# Reading a nanobody's interface with an acyltransferase, mutation by mutation

The target is an acyltransferase domain-containing protein from Streptomyces hygroscopicus, and the sequence used may be just one domain of it.

Target sequence: VFVFPGQGSQWTGMGAQLLATSPVFAARMHECAQALAPFTDWDLIDVITSAPGAPGLDRVDVVQPATFAIMVSLAALWQANGIHPDAV

The binder is a nanobody of 120 residues, numbered sequentially along the chain rather than by an antibody scheme.

Starting design: QVQLQESGGGLVQAGGSLRLSCAASGSILIILVMGWYRQAPGKEREQVAGIFLGGGIKYADSVKGRFTISRDNDTVYLQMNSLKPEDTAVYYCAAAVIPDDSLLPMRAYWGQGTQVTVSS

Here is the predicted structure of the unmutated complex.
């Protein structure tokens, strides 16, 4: 069972660490960044890594897509380790 | 397996109005953002408007005050008022979607486009 909390700021530290350490997580996060790029004037990877000039998570149009991107990338990581999200 | 289908294009005289619709269908878990792009012949495709799941709305400067984007579930609309010949283009619906797929990928989807022609 996967639980997706609505508190985006605690996910950014974990997201940045996983981007640096997990090829599976990173690959999926980059796919999310590509999917969002046509709709945003910001870059998902910059947001997750707190790069200079990136918008903050106080914007709903940033925090919501970023949270879903983290959630699907975590799901990919869990599936790669044999943990399947069979409860929705 | 996610599809976007535009409708509502056509020929209209300058000053007139059109309403475009785009329905998303298929195996959809969530649509994070829907929007409209346009491309005139020989020009680059440009953003017209976008609407995010949380309600955030963006417009290109060239259409502010004349176009209104709205969303009802998996359908996005573009109400185009005070149309000008410069608005003539193929209009494309686009969305960032998480399909209802065991891999849960986030992907951008594009419609086939609908022609809008504004005669002077």
């Amino acid at each position: 069972v996967f639980v997706f909390p609505g508190q985006g700021s605690q996910w950014t530290g974990m997201g940045a660490q996983l981007l640096a350490t997990s090829p599976v997580f990173a690959a999926r996060m980059h796919e999310c960044a590509q999917a969002l790029a046509p709709f945003t004037d910001w870059d998902l990877i910059d947001v997750i890594t707190s790069a200079p000039g990136a918008p903050g998570l106080d914007r709903v149009d940033v925090v919501q897509p970023a949270t879903f991107a983290i959630m699907v990338s975590l799901a990919a990581l869990w599936q790669a380790n044999g943990i399947h999200p069979d409860a929705v | 397996q996610v599809q976007l289908q535009e409708s509502g294009g056509g020929l209209v005289q300058a000053g007139g109005s059109l309403r475009l619709s785009c329905a998303a269908s298929g195996s959809i878990l969530i649509i994070l953002v829907m929007g409209w792009y346009r491309q005139a012949p020989g020009k680059e495709r440009e953003q017209v408007a976008g609407i995010f799941l949380g309600g955030g709305i963006k417009y290109a400067d060239s259409v502010k005050g004349r176009f209104t984007i709205s969303r009802d579930n998996d359908t996005v609309y573009l109400q185009m008022n005070s149309l000008k010949p410069e608005d003539t283009a193929v209009y494309y619906c686009a969305a960032a979607v998480i399909p209802d797929d065991s891999l849960l990928p986030m992907r951008a989807y594009w419609g086939q486009g609908t022609q809008v022609t504004v005669s002077s």

Every structure and outcome here comes from computation, with nothing measured at the bench.

The starting design lies against a mostly helical surface. The binder's Val33, Phe52, Ala94 and Ala96 surround the target's Phe39, while its Ile30, Leu32, Ile98 and Met106 meet the target's Phe68. Framework residues Tyr37 and Trp110 rest against the target's Pro38. The binder's backbone also forms hydrogen bonds with the target's Arg28, Gln64 and Gln79.

## Ile30 to Arg and Ala94 to Ser

True or false: these mutations together would cost the binder some predicted binding? True, the model ranks this mutant lower.

Arg30, in CDR1, still lies against the target's Phe68, and Ser94, in CDR3, against its Phe39. The binder's Leu53 also reaches Phe68. Polar groups may make poorer neighbors for these aromatic rings, though neither mutation can be blamed individually.

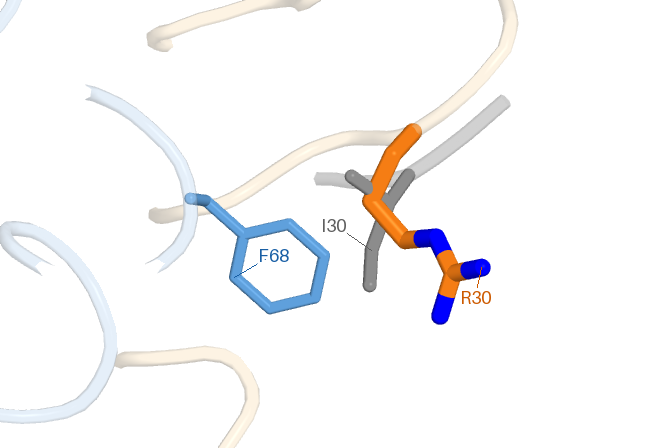
Ile30 to Arg beside the target's Phe68, with the old side chain gray, the new one orange and target residues blue. The close-ups each come from a single predicted structure, whose polar contacts are dashed; the description keeps to bonds found in a majority of the models.

## Phe52 to Leu

Is the Phe52 to Leu mutant expected to bind the target worse? Yes, worse.

In CDR2, the binder's phenylalanine spans the target's Phe39, Thr40 and Asp61. Leucine keeps only the contact with Asp61. The lost packing may contribute, although one substitution cannot show what a position requires.

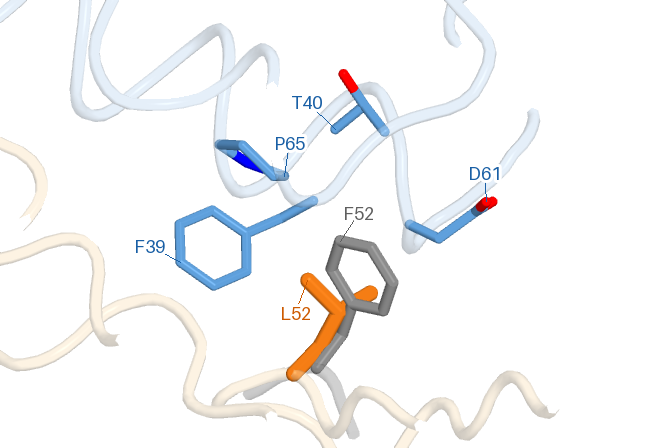
Phe52 to Leu with the target's Phe39, Thr40, Asp61 and Pro65.

## Val33 to Thr and Ala94 to Gly

After these mutations, is the binder predicted to be weaker than the best design so far? No, it binds about the same in the model, and the pair is not kept.

Thr33, in CDR1, is shaped much like valine and stays against the target's Phe39, while Gly94 hardly reaches it. The binder's Tyr37 gives up its hydrogen bond and packing with the target's Pro38 and joins Ala108 against Phe39. Its Leu53 meets the target's Phe68. These new contacts may offset the losses.

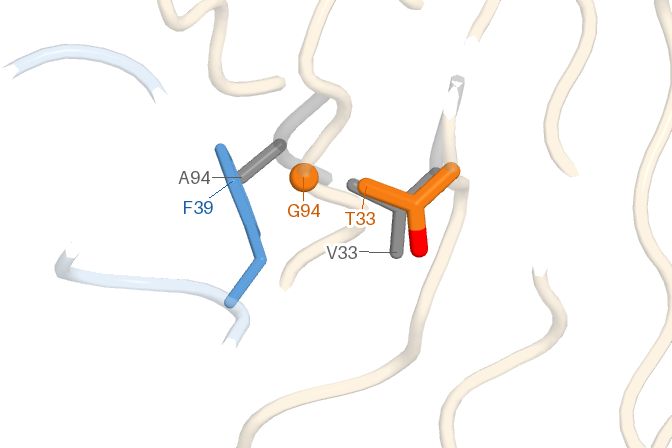
Val33 to Thr and Ala94 to Gly around the target's Phe39.

## Phe52 to Ala

True or false: Phe52 to Ala would weaken the modelled binding? True, and by a large margin.

Alanine leaves only a methyl group where the ring met the target's Phe39, Thr40 and Asp61. The model cannot place this mutant with confidence, so there are no new contacts to interpret.

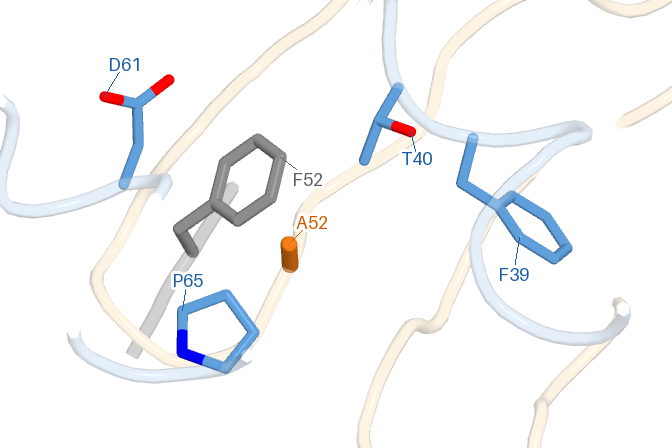
Phe52 to Ala with the target's Phe39, Thr40, Asp61 and Pro65.

## Ile30 to Leu

Does the prediction have the Ile30 to Leu mutant binding worse? Yes, it does.

Leucine still touches the target's Phe68, and the binder's Lys58 even gains a salt bridge with the target's Asp61. The contacts do not explain the decline. Isoleucine branches closer to the backbone, which may suit this part of CDR1.

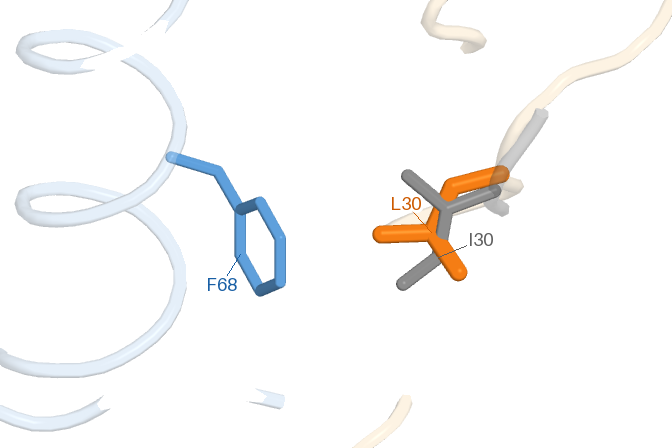
Ile30 to Leu beside the target's Phe68.

## Ser102 to Asp and Arg107 to Tyr

Do these CDR3 mutations leave a weaker predicted binder than the best design so far? No, it is about level, and they are left behind.

Residue 102 bonds to the target's Gln79 through its backbone, which aspartate does as serine did. Residue 107 only grazes the target's Ala35, before and after. Neither side chain appears to contribute much.

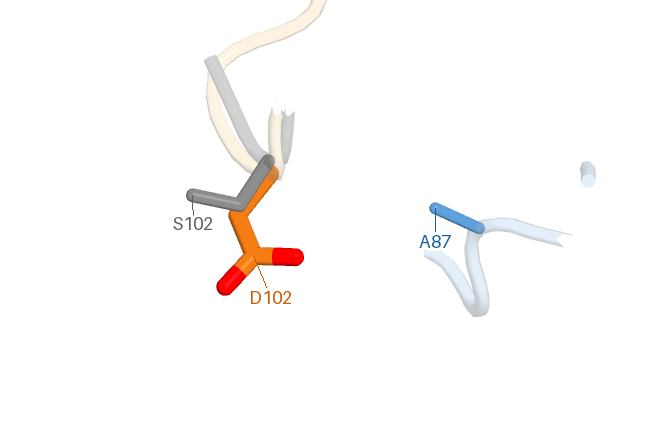
Ser102 to Asp with the target's Ala87.

## Pro105 to Ile and Arg107 to Gln

True or false: this pair would give up some computed binding? False; it is retained at about the same level, and the pair is not adopted.

Ile105 settles against the target's Arg28, which proline scarcely reached. Gln107 remains at the fringe of the target's Ala35. The extra CDR3 contact brings no clear benefit in this combination.

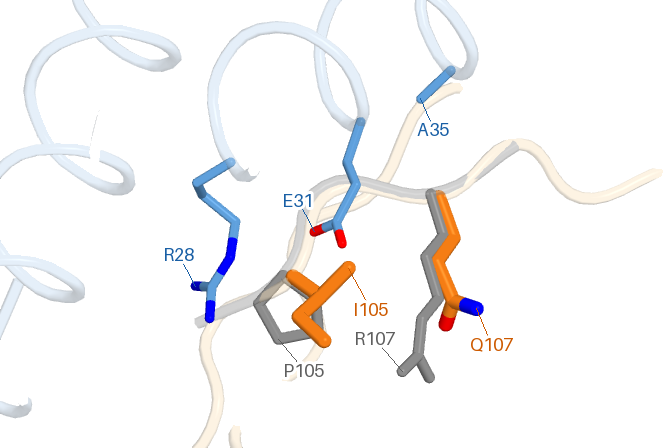
Pro105 to Ile and Arg107 to Gln near the target's Arg28, Glu31 and Ala35.

## Phe52 to Asp

Is the Phe52 to Asp mutant going to bind worse in the model? No, about equally, so phenylalanine stays.

Aspartate loses the contacts with the target's Phe39 and Thr40 and only brushes its Asp61. The binder's Gly54 loses its hydrogen bond to the target's Gln64, while Leu53 gains contact with the target's Phe68. CDR2 may be settling differently. The contacts do not explain why aspartate is tolerated when leucine and alanine are not, but a simple need for bulk is ruled out.

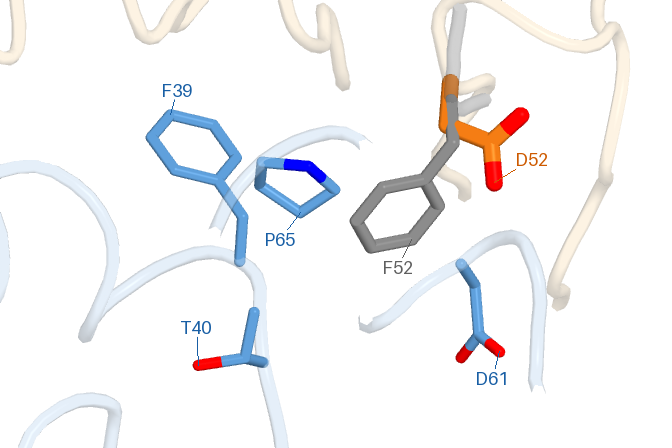
Phe52 to Asp with the target's Phe39, Thr40, Asp61 and Pro65.

## Ala96 to Ser

Is the binder predicted to fall behind the best design so far after Ala96 to Ser? Yes, far behind.

This CDR3 alanine sets its methyl group against the target's Phe39. With serine, no reliable placement of the binder emerges. A likely reason is that the added hydroxyl enters a snug, nonpolar spot with no hydrogen-bonding partner.

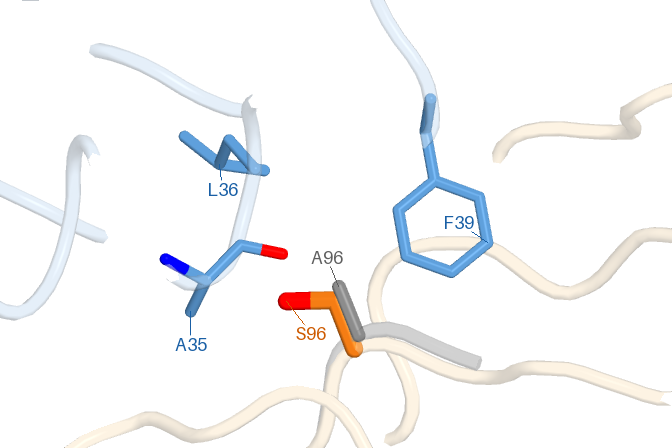
Ala96 to Ser near the target's Ala35, Leu36 and Phe39.

## Pro105 to Arg

True or false: Pro105 to Arg would cost the binder predicted binding? False; it gains, and this mutant becomes the best design so far.

Where proline made only glancing contact, arginine lies along the target's Arg28 and forms a salt bridge with its Glu31. The packing and the salt bridge seem to outweigh having like charges close together. Arg105 is carried forward.

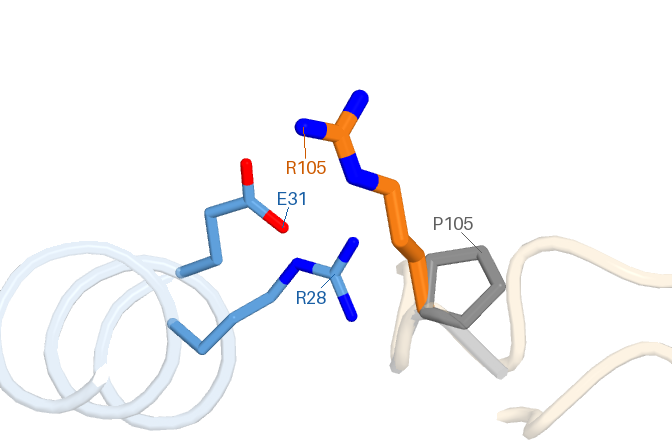
Pro105 to Arg with the target's Arg28 and Glu31.

## Phe52 to Leu and Met106 to Trp

Is this double mutant expected to bind worse? Yes, much worse.

The binder's Met106, in CDR3, fits among the target's Cys32, Ala35, Leu36, Phe68 and Ala69. The mutant yields no trustworthy complex. Rigid tryptophan may be too large for a space that flexible methionine fills, but Leu52 already lowered the prediction on its own, so the blame cannot be divided.

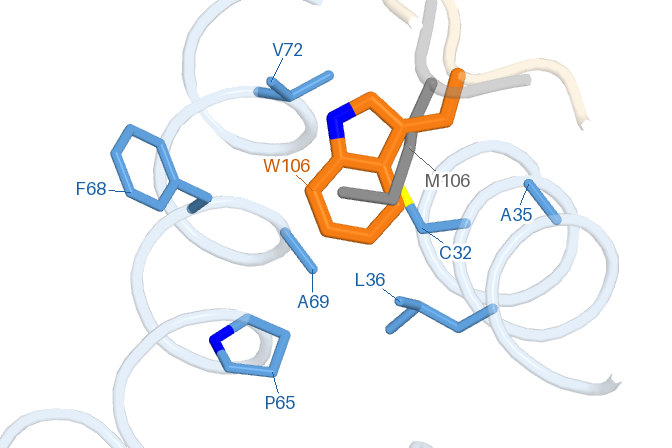
Met106 to Trp among the target's Cys32, Ala35, Leu36, Pro65, Phe68, Ala69 and Val72.

## Leu103 to Ser

Does Leu103 to Ser make a poorer modelled binder than the best design so far? No, the two are about even, and leucine stays.

This CDR3 residue bonds to the target's Arg28 through its backbone, and serine preserves that bond. The side chain apparently matters little.

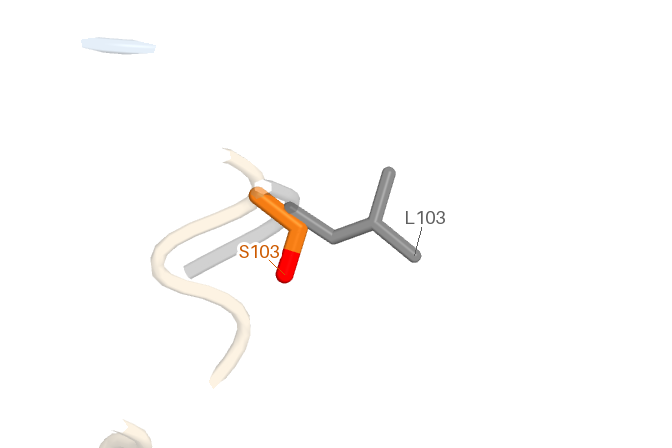
Leu103 to Ser, with no target residue close enough to be drawn.

## Leu32 to Trp

True or false: Leu32 to Trp would reduce the computed binding? True, a great deal is lost.

Leucine, in CDR1, touches the target's Phe68, and tryptophan extends to its Cys32, Leu36, Pro65 and Ala69 as well. In CDR3, Ala96 gains contact with the target's Ala35, and Leu104 a backbone hydrogen bond to its Arg28.

CDR2, however, loses ground. Phe52 leaves the target's Thr40 and Asp61, and Gly54 loses its bond to the target's Gln64. The large ring may act as a wedge, adding contacts while spoiling the overall fit.

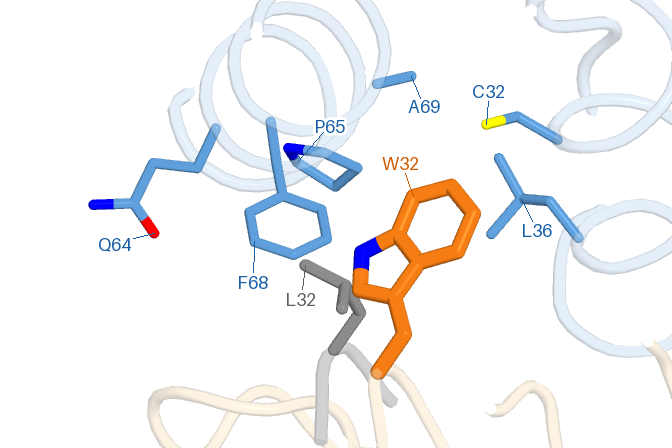
Leu32 to Trp among the target's Cys32, Leu36, Gln64, Pro65, Phe68 and Ala69.

## Ala96 to Val and Arg107 to Pro

Will the mutant with Val96 and Pro107 bind worse, by prediction? Yes, worse.

Valine reaches the target's Ala35 and Leu36 as well as Phe39, but the binder's Met106 loses Ala35. Pro107, like arginine, hardly meets the target. The binder's Leu53 gains contact with the target's Phe68, and Leu104 bonds to its Arg28. Valine may crowd the site, or proline may constrain CDR3; this mutant cannot separate the two.

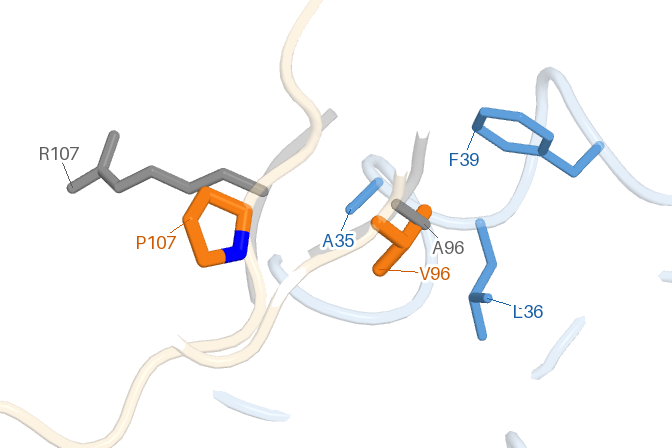
Ala96 to Val and Arg107 to Pro near the target's Ala35, Leu36 and Phe39.

## Arg105 to Tyr and Ala108 to Leu

After these mutations, is predicted binding weaker than in the best design so far? No, it is stronger, and both are carried forward.

Tyr105 stays against the target's Arg28, giving up the salt bridge with Glu31 but also removing the like-charge pairing. Leu108 extends from the target's Ala35 to its Pro38 and Phe39, while the binder's Trp110 loses Pro38.

The backbone bond to Arg28 passes from the binder's Leu103 to Leu104. Its Leu53 meets the target's Gln64, and its Ala96 reaches Ala35. An aromatic ring suits a neighboring arginine, and leucine suits a nonpolar patch, so either mutation or both could supply the gain.

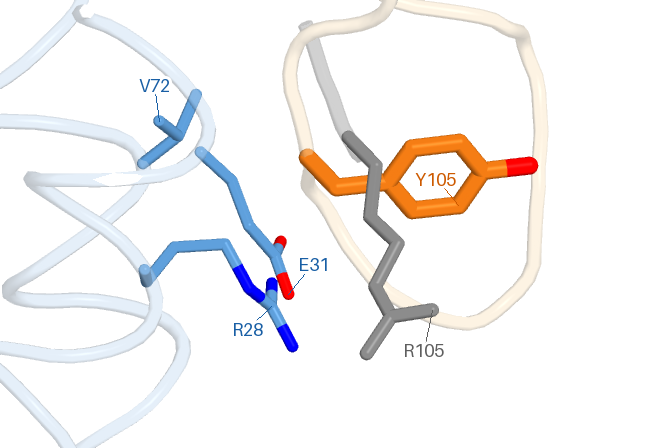
Arg105 to Tyr with the target's Arg28, Glu31 and Val72.

## Tyr105 to Ser

True or false: Tyr105 to Ser would cost some modelled binding? True, it drops, and tyrosine stays.

Serine still touches the target's Arg28, and the binder's Leu103 regains its backbone bond there. However, Leu104 loses contact with the target's Val72 and Ala75. Tyrosine's broad ring may both cover Arg28 better and help seat the neighboring leucine.

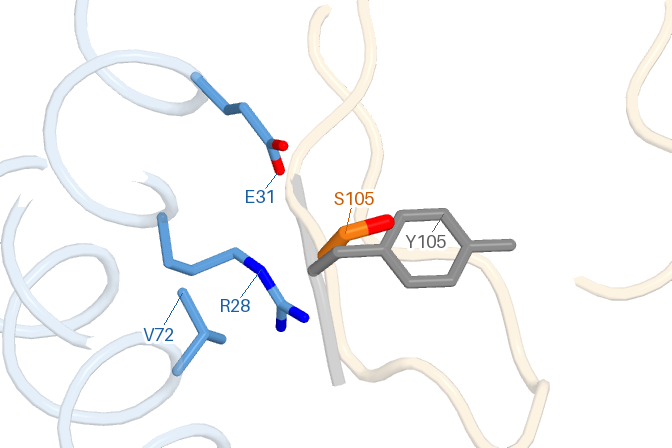
Tyr105 to Ser with the target's Arg28, Glu31 and Val72.

## The best design and what the target wants

The best design overall differs from the start by Pro105 to Tyr and Ala108 to Leu. It is predicted to bind better than the start, with moderate confidence in the modelled interface.

Final design: QVQLQESGGGLVQAGGSLRLSCAASGSILIILVMGWYRQAPGKEREQVAGIFLGGGIKYADSVKGRFTISRDNDTVYLQMNSLKPEDTAVYYCAAAVIPDDSLLYMRLYWGQGTQVTVSS

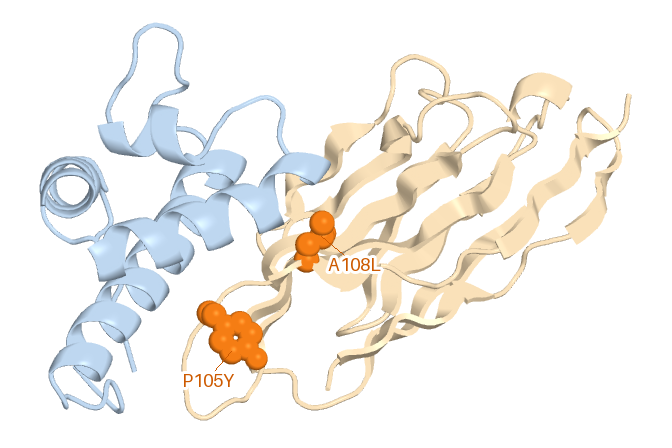
The whole final complex, with the target pale blue, the binder pale orange and the side chains that differ from the start as orange spheres.

The predictions favor well-fitted nonpolar side chains around the target's Phe39 and Phe68. Toward Phe39, they favor a small Ala96, supported by Val33, Ala94 and Leu108, although Leu108 is never tested alone. Toward Phe68, they favor keeping Ile30, Leu32, Ile98 and Met106. Phenylalanine at binder position 52 fares better than leucine or alanine, with aspartate an unexplained equal.

Beside the target's Arg28, the predictions favor a large side chain at binder position 105: arginine beats proline, and tyrosine beats serine. Leu104 next to it provides both a backbone bond and packing. Binder positions 102, 103 and 107 appear more forgiving.

The predictions argue against a hydroxyl at binder position 96, tryptophan at 32 and even the modest change to leucine at 30. Valine at 96 and tryptophan at 106 are suspect, though each appears only in a pair. On this target, an added contact is no assurance of a better prediction, so it is worth checking what the neighboring residues lose.